The binder covers a mixed surface on a bacterial YcfA family protein: a helix rich in charged side chains, beside strands that expose valine, isoleucine and phenylalanine. It is an antibody Fv, whose heavy and light chains reach this surface through their CDR loops. Nothing here is assayed; all structures and effects on binding are a model's predictions.

Target: MLQPLTLVVAKTFSGKEVVKILCRDFGFFVVSQKGSHVKLRKIVGRRTLTTVVPLHKELARGTIFGILELAEISEEDFKKFR

Starting design: VH: QVQLVQSGAEVKKPGESVKVSCKASGYTFTDDSIHWVRQAPGQGLEWMGWIDPKYGSIQYNEKFKGRVTITADKSTSTAYMELSSLRSEDTAVYYCARMKRKPLYWGQGTTVTVSS VL: DIQMTQSPSSLSASVGDRVTITCKASQNVDDFLAWYQQKPGKAPKLLISSASTLESGVPSRFSGSGSGTDFTLTISSLQPEDFATYFCQQSYYETGTFGQGTKVEIK

Numbering runs sequentially along each chain, not by an antibody scheme. Binder residues are labelled heavy or light; all others belong to the target. Each variant is compared with the working design, the best so far.

## Variant 1: light F32Y

Light Phe32, in CDR-L1, rests against Lys20, Cys23 and Arg24 on the target helix, and F32Y adds a hydroxyl to its ring. In the model, this renders the binder about as sticky as before, so it is not kept. The tyrosine packs only against Lys20. Two hydrogen bonds disappear elsewhere, perhaps offset by a new one to Gln33 and a salt bridge from heavy Arg101 to Asp25.

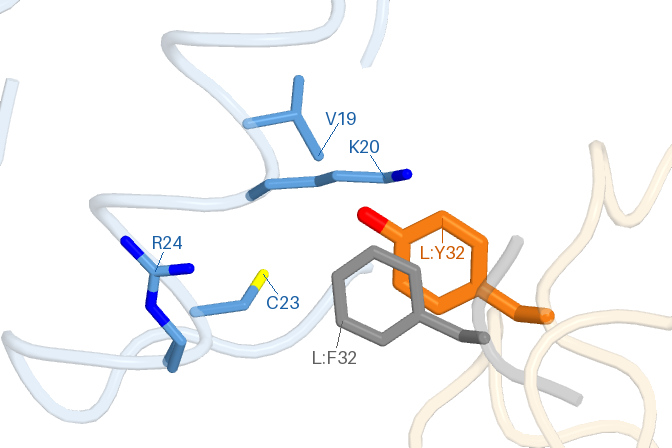
Light F32Y, with the old side chain gray, the new one orange, and target Val19, Lys20, Cys23 and Arg24 blue. Throughout, dashed lines are the polar contacts of just the one model drawn; the description keeps to bonds found in a majority of the models.

## Variant 2: light E94L

Light Glu94, in CDR-L3, lies against Phe29, and E94L makes it hydrophobic. Binding-wise, the variant is predicted to be essentially unchanged, and glutamate stays. Leucine also touches Phe29, suggesting that either side chain can supply this packing.

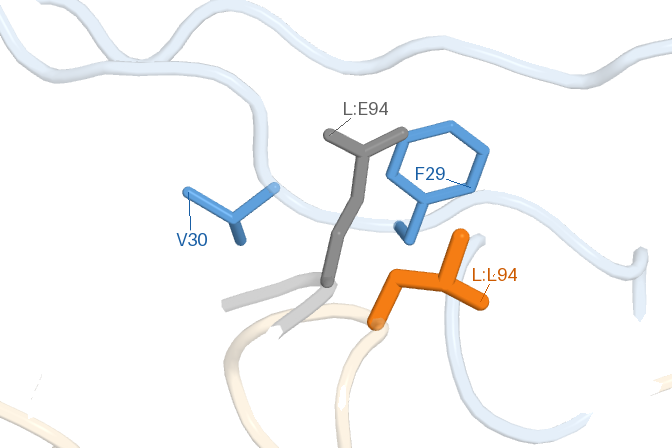
Light E94L beside target Phe29 and Val30.

## Variant 3: heavy K100R/light Y93T

Heavy Lys100, in CDR-H3, hydrogen-bonds to the backbone of Cys23 and Phe28, while light Tyr93, in CDR-L3, covers Val30. Changing them to arginine and threonine appears to impair predicted binding. The model cannot place the variant reliably, and neither mutation can be blamed alone.

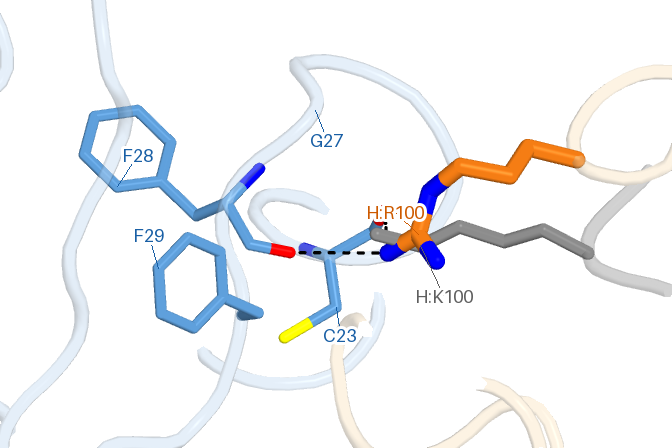
Heavy K100R near target Cys23, Phe28 and Phe29.

## Variant 4: heavy W50D

Heavy Trp50, in CDR-H2, meets Phe29, and W50D replaces its broad ring with a small acid. This renders the modelled binder less sticky. No dependable pose emerges, but losing a large nonpolar surface is a plausible cause.

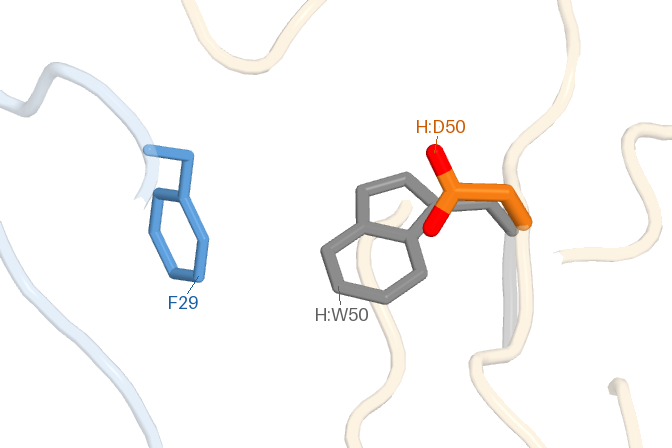
Heavy W50D laid onto the working design's pose, beside target Phe29.

## Variant 5: heavy K100M/light Y92V

Methionine removes the amine that heavy Lys100 offers to the target backbone. Valine shortens light Tyr92, in CDR-L3, which holds Val30 through packing and a backbone-to-backbone hydrogen bond. Binding-wise, the variant is predicted to be greatly impaired. Its placement is uncertain, and either loss could be responsible.

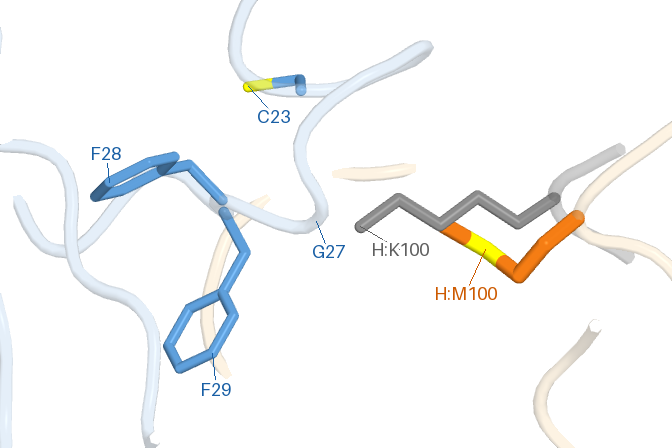
Heavy K100M laid onto the working design's pose, near target Cys23, Phe28 and Phe29.

## Variant 6: light N28D

Light Asn28, in CDR-L1, hydrogen-bonds to Gln33, and N28D turns its amide into an acid. The mutation appears to improve computed binding and joins the working design. The aspartate has no stable target contact, but light Glu94 gains a salt bridge to Arg41. The benefit may therefore be indirect, through a shifted pose or a better charge match to this lysine- and arginine-bearing surface.

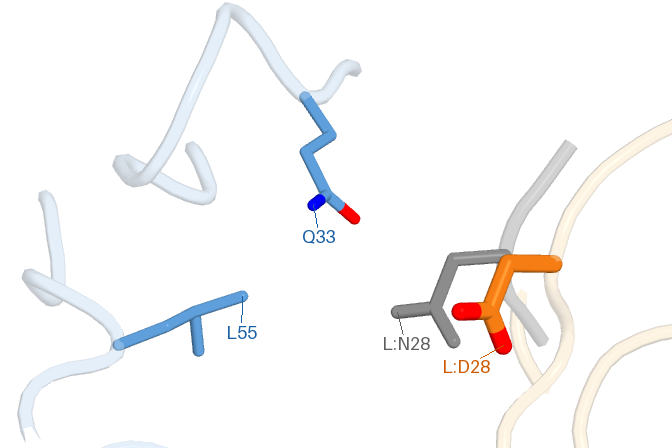
Light N28D with target Gln33 and Leu55.

## Variant 7: heavy G56D

Heavy Gly56, in CDR-H2, has no lasting target contact, and G56D gives it an acidic side chain. In the model, this renders the binder less sticky. The aspartate only grazes Gly45. Light Asp30 gains a salt bridge to Lys16, but heavy Trp50 leaves Phe29, and backbone hydrogen bonds to Gly45 and Val30 vanish. Glycine may permit a loop shape that aspartate strains.

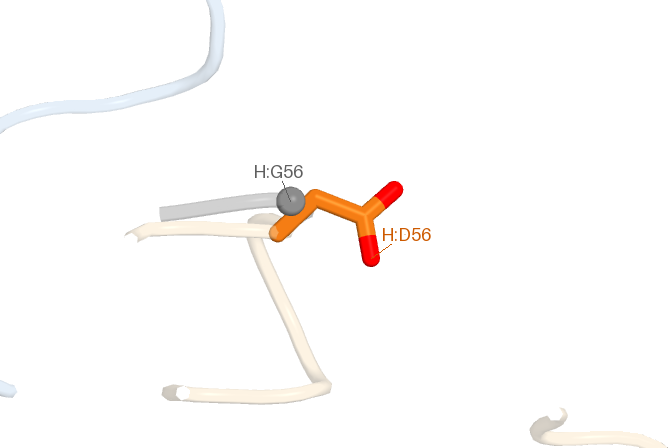
Heavy G56D, with no target residue near enough to draw.

## Variant 8: light F32L

F32L exchanges the ring of light Phe32, lying across Lys20, Cys23 and Arg24, for a branched hydrocarbon. Binding-wise, the variant is predicted to be impaired. Leucine reaches Lys20 and Cys23 but not Arg24, and light Ser50 loses its hydrogen bond to Arg24. Tyrosine loses those contacts without penalty, so the broad, flat ring itself probably matters.

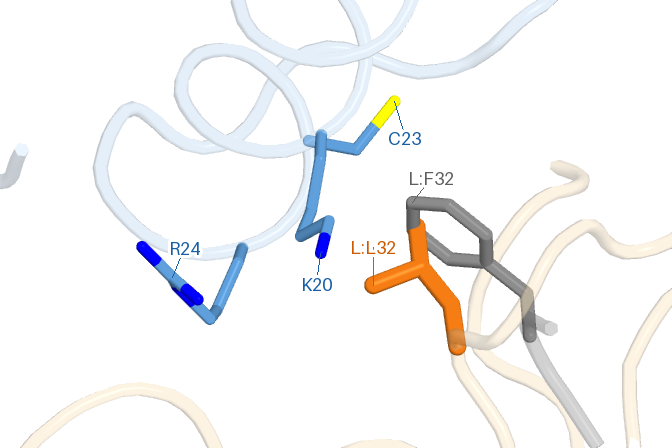
Light F32L beside target Lys20, Cys23 and Arg24.

## Variant 9: light E94L

E94L returns in a new setting, where light Glu94 both touches Phe29 and pairs with Arg41. It now appears to impair predicted binding severely, leaving no trustworthy pose. Leucine cannot form that salt bridge, which may explain the contrast with variant 2. A mutation's effect depends on the design that receives it.

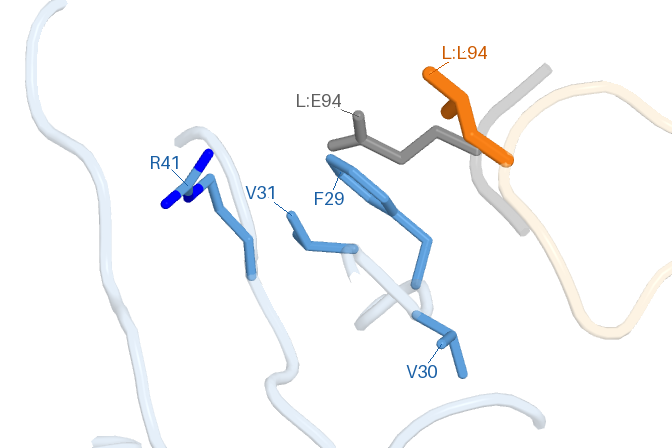
Light E94L with target Phe29, Val30, Val31 and Arg41.

## Variant 10: light Y93L

Light Tyr93 now covers Val30 and Val31, and Y93L substitutes a smaller, nonaromatic side chain. This renders the modelled binder far less sticky. The new contacts are unresolved, but hydrophobicity alone seems insufficient; a ring may span the valines better.

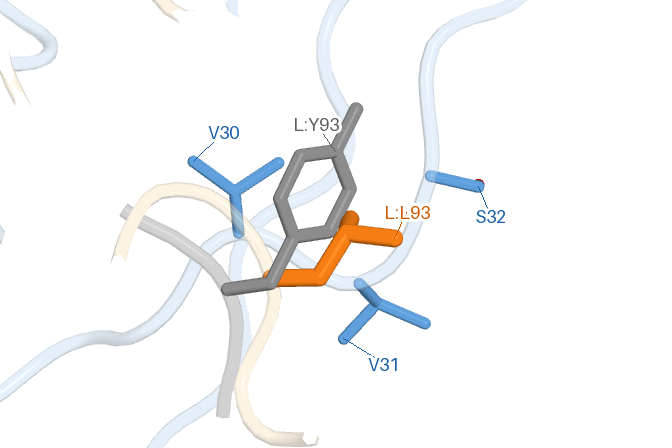
Light Y93L beside target Val30, Val31 and Ser32.

## Variant 11: heavy R101P/light F32H

Heavy Arg101, in CDR-H3, brushes Asp25 and Phe81 and becomes proline, while light Phe32, on the target helix, becomes histidine. Binding-wise, the variant is predicted to be greatly impaired, and its pose is unsettled. Proline could distort the loop and histidine could be too polar, but their effects cannot be separated.

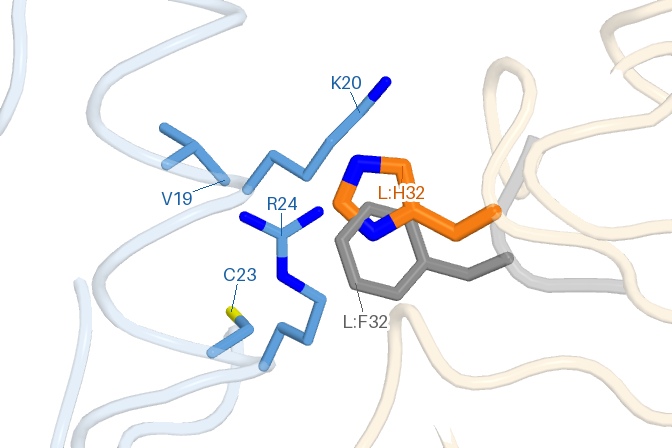
Light F32H near target Val19, Lys20, Cys23 and Arg24.

## Variant 12: light F32V

F32V puts a short, branched side chain where light Phe32 spans Lys20, Cys23 and Arg24. It appears to impair computed binding severely. There is no reliable structure to inspect, but valine fares worse than leucine, suggesting that reach across the helix matters.

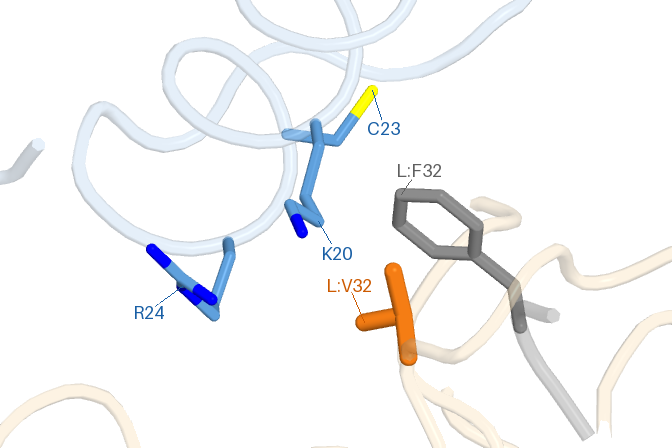
Light F32V with target Lys20, Cys23 and Arg24.

## Variant 13: light S50N/Y93N

Light Ser50, in CDR-L2, hydrogen-bonds to Arg24, and light Tyr93 lies over Val30 and Val31. Making both asparagine renders the modelled binder far less sticky, with no clear pose. Losing the ring would fit variant 10, although light S50N may contribute.

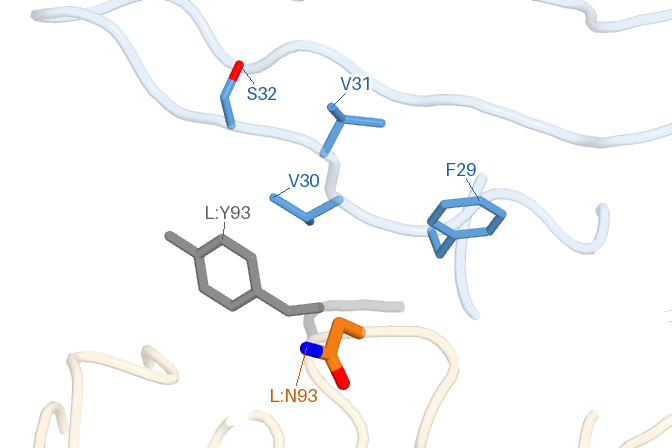
Light Y93N near target Phe29, Val30, Val31 and Ser32.

## Variant 14: light F32N/E94Q

Neutral amides replace light Phe32, against the helix, and light Glu94, against Phe29 and Arg41. Binding-wise, the variant is predicted to be greatly impaired. Its contacts cannot be assigned, and the missing ring, the missing charge or both may be at fault.

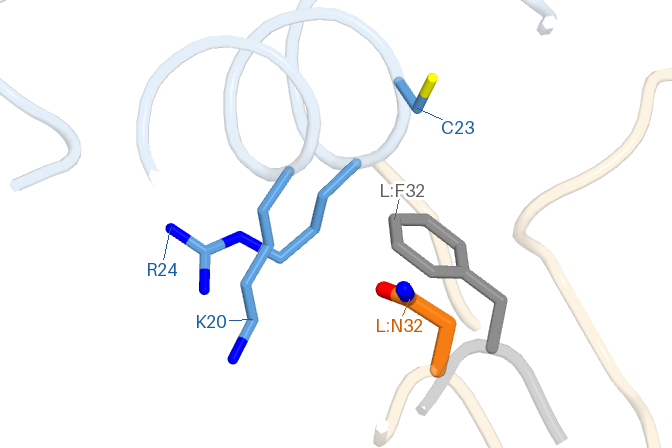
Light F32N beside target Lys20, Cys23 and Arg24.

## Variant 15: heavy I58T/P103V

Heavy Ile58, in CDR-H2, just skims Ile43 and becomes threonine. Heavy Pro103, in CDR-H3, has no persistent target contact and becomes valine. The pair appears to improve predicted binding greatly, and both enter the working design.

Neither new residue holds the target. Instead, heavy Trp50 moves from Phe29 to Ile43, and heavy Arg101 lies along Arg24 and forms a salt bridge with Asp25, while heavy Tyr55 releases Lys42 and Gly45. The loops probably settle differently, though neither mutation can take the credit alone.

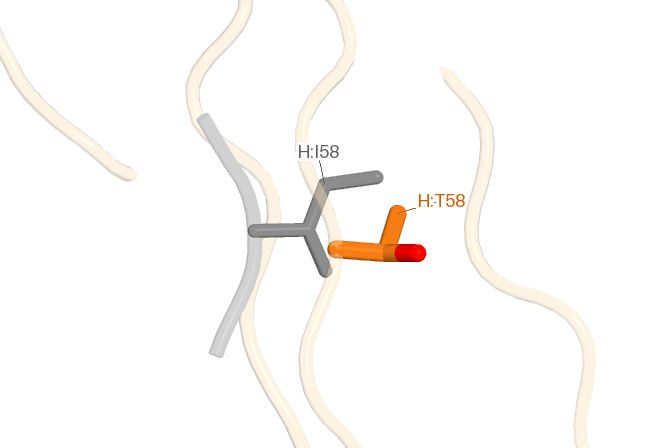
Heavy I58T, with no target residue close enough to show.

## Variant 16: heavy S57F

Heavy Ser57, in CDR-H2, touches Ile43 and hydrogen-bonds to the Gly45 backbone, and S57F swaps its hydroxyl for a ring. In the model, this renders the binder less sticky. Phenylalanine keeps Ile43 but loses the hydrogen bond, and heavy Trp50 and heavy Gln59 both leave Ile43, perhaps crowded out.

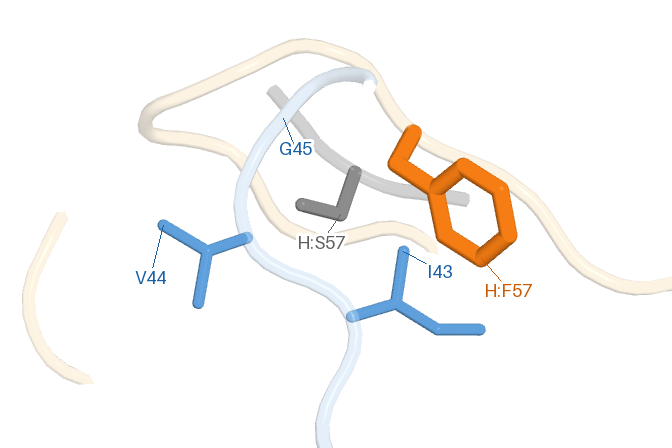
Heavy S57F beside target Ile43, Val44 and Gly45.

## Variant 17: light S50I/Y93N

Isoleucine replaces light Ser50, the hydrogen-bond partner of Arg24, and asparagine replaces light Tyr93 over Val30. Binding-wise, the variant is predicted to be greatly impaired. Isoleucine merely leans on Arg24, and asparagine scarcely reaches Phe29 and Val30. Light Asp31 loses its salt bridge to Arg24, and heavy-chain packing on Ile43 thins, suggesting that the pair disturbs the wider interface.

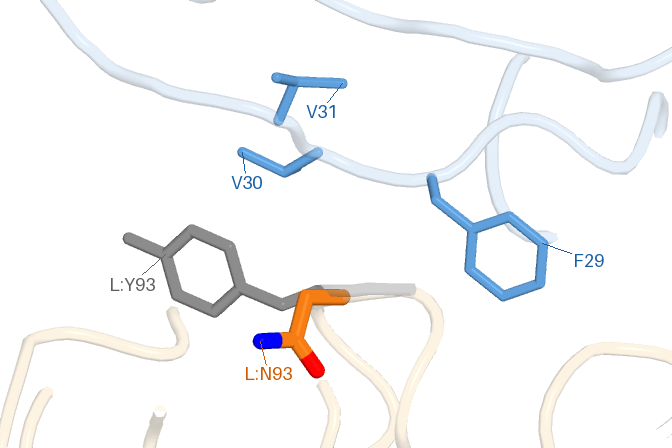
Light Y93N with target Phe29, Val30 and Val31.

## Variant 18: light Y92D

Light Tyr92 packs against Val30 and bonds to its backbone, and Y92D substitutes a short acid. It appears to impair computed binding severely. No convincing pose results; a charge is probably a poor replacement for a ring beside valine.

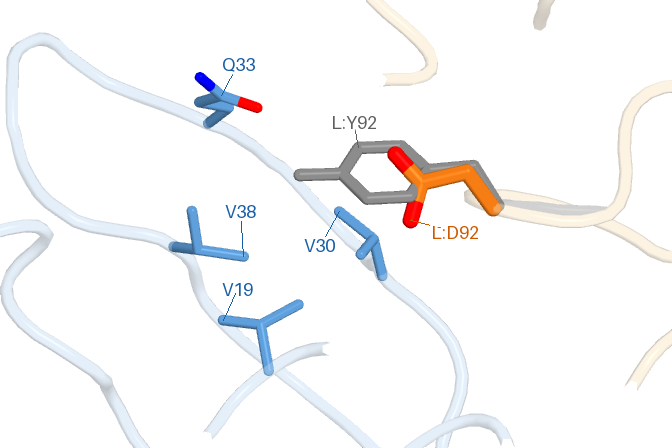
Light Y92D laid onto the working design's pose, near target Val19, Val30, Gln33 and Val38.

## The resulting design

The best design is variant 15, which carries light N28D and heavy I58T/P103V and is predicted to bind far better than the start.

Final design: VH: QVQLVQSGAEVKKPGESVKVSCKASGYTFTDDSIHWVRQAPGQGLEWMGWIDPKYGSTQYNEKFKGRVTITADKSTSTAYMELSSLRSEDTAVYYCARMKRKVLYWGQGTTVTVSS VL: DIQMTQSPSSLSASVGDRVTITCKASQDVDDFLAWYQQKPGKAPKLLISSASTLESGVPSRFSGSGSGTDFTLTISSLQPEDFATYFCQQSYYETGTFGQGTKVEIK

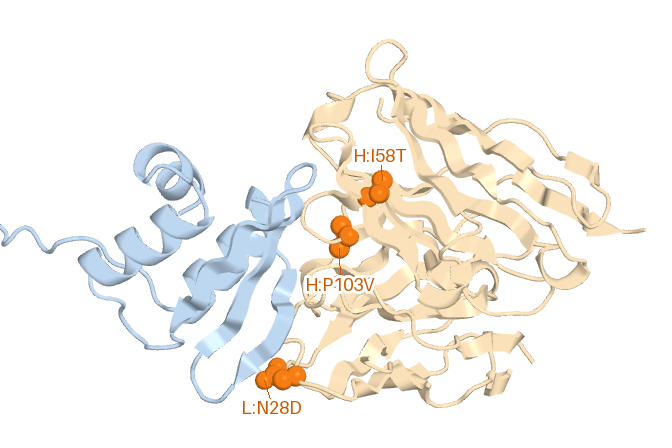
The final complex, with the target pale blue, the binder pale orange and the mutated side chains as orange spheres.

At the target helix, the predictions favor a large aromatic at light 32, with polar partners around it: light Asp31 for Lys20 and Arg24, light Ser50 for Arg24, and heavy Arg101 for Asp25. On the strands, they favor light Tyr92 and light Tyr93 over Val30, and bulky heavy Trp50 beside small heavy Ser57 at Ile43. Light Glu94, beside Phe29, is worth keeping once light Asp28 is present, although its Arg41 salt bridge is not evident in the final model.

The predicted gains come from residues that end up without stable target contacts: light Asp28, and heavy Thr58 together with heavy Val103. The predictions argue against shrinking the interface aromatics or making them acidic, against an acid in place of heavy Gly56, and against a bulky ring at heavy 57.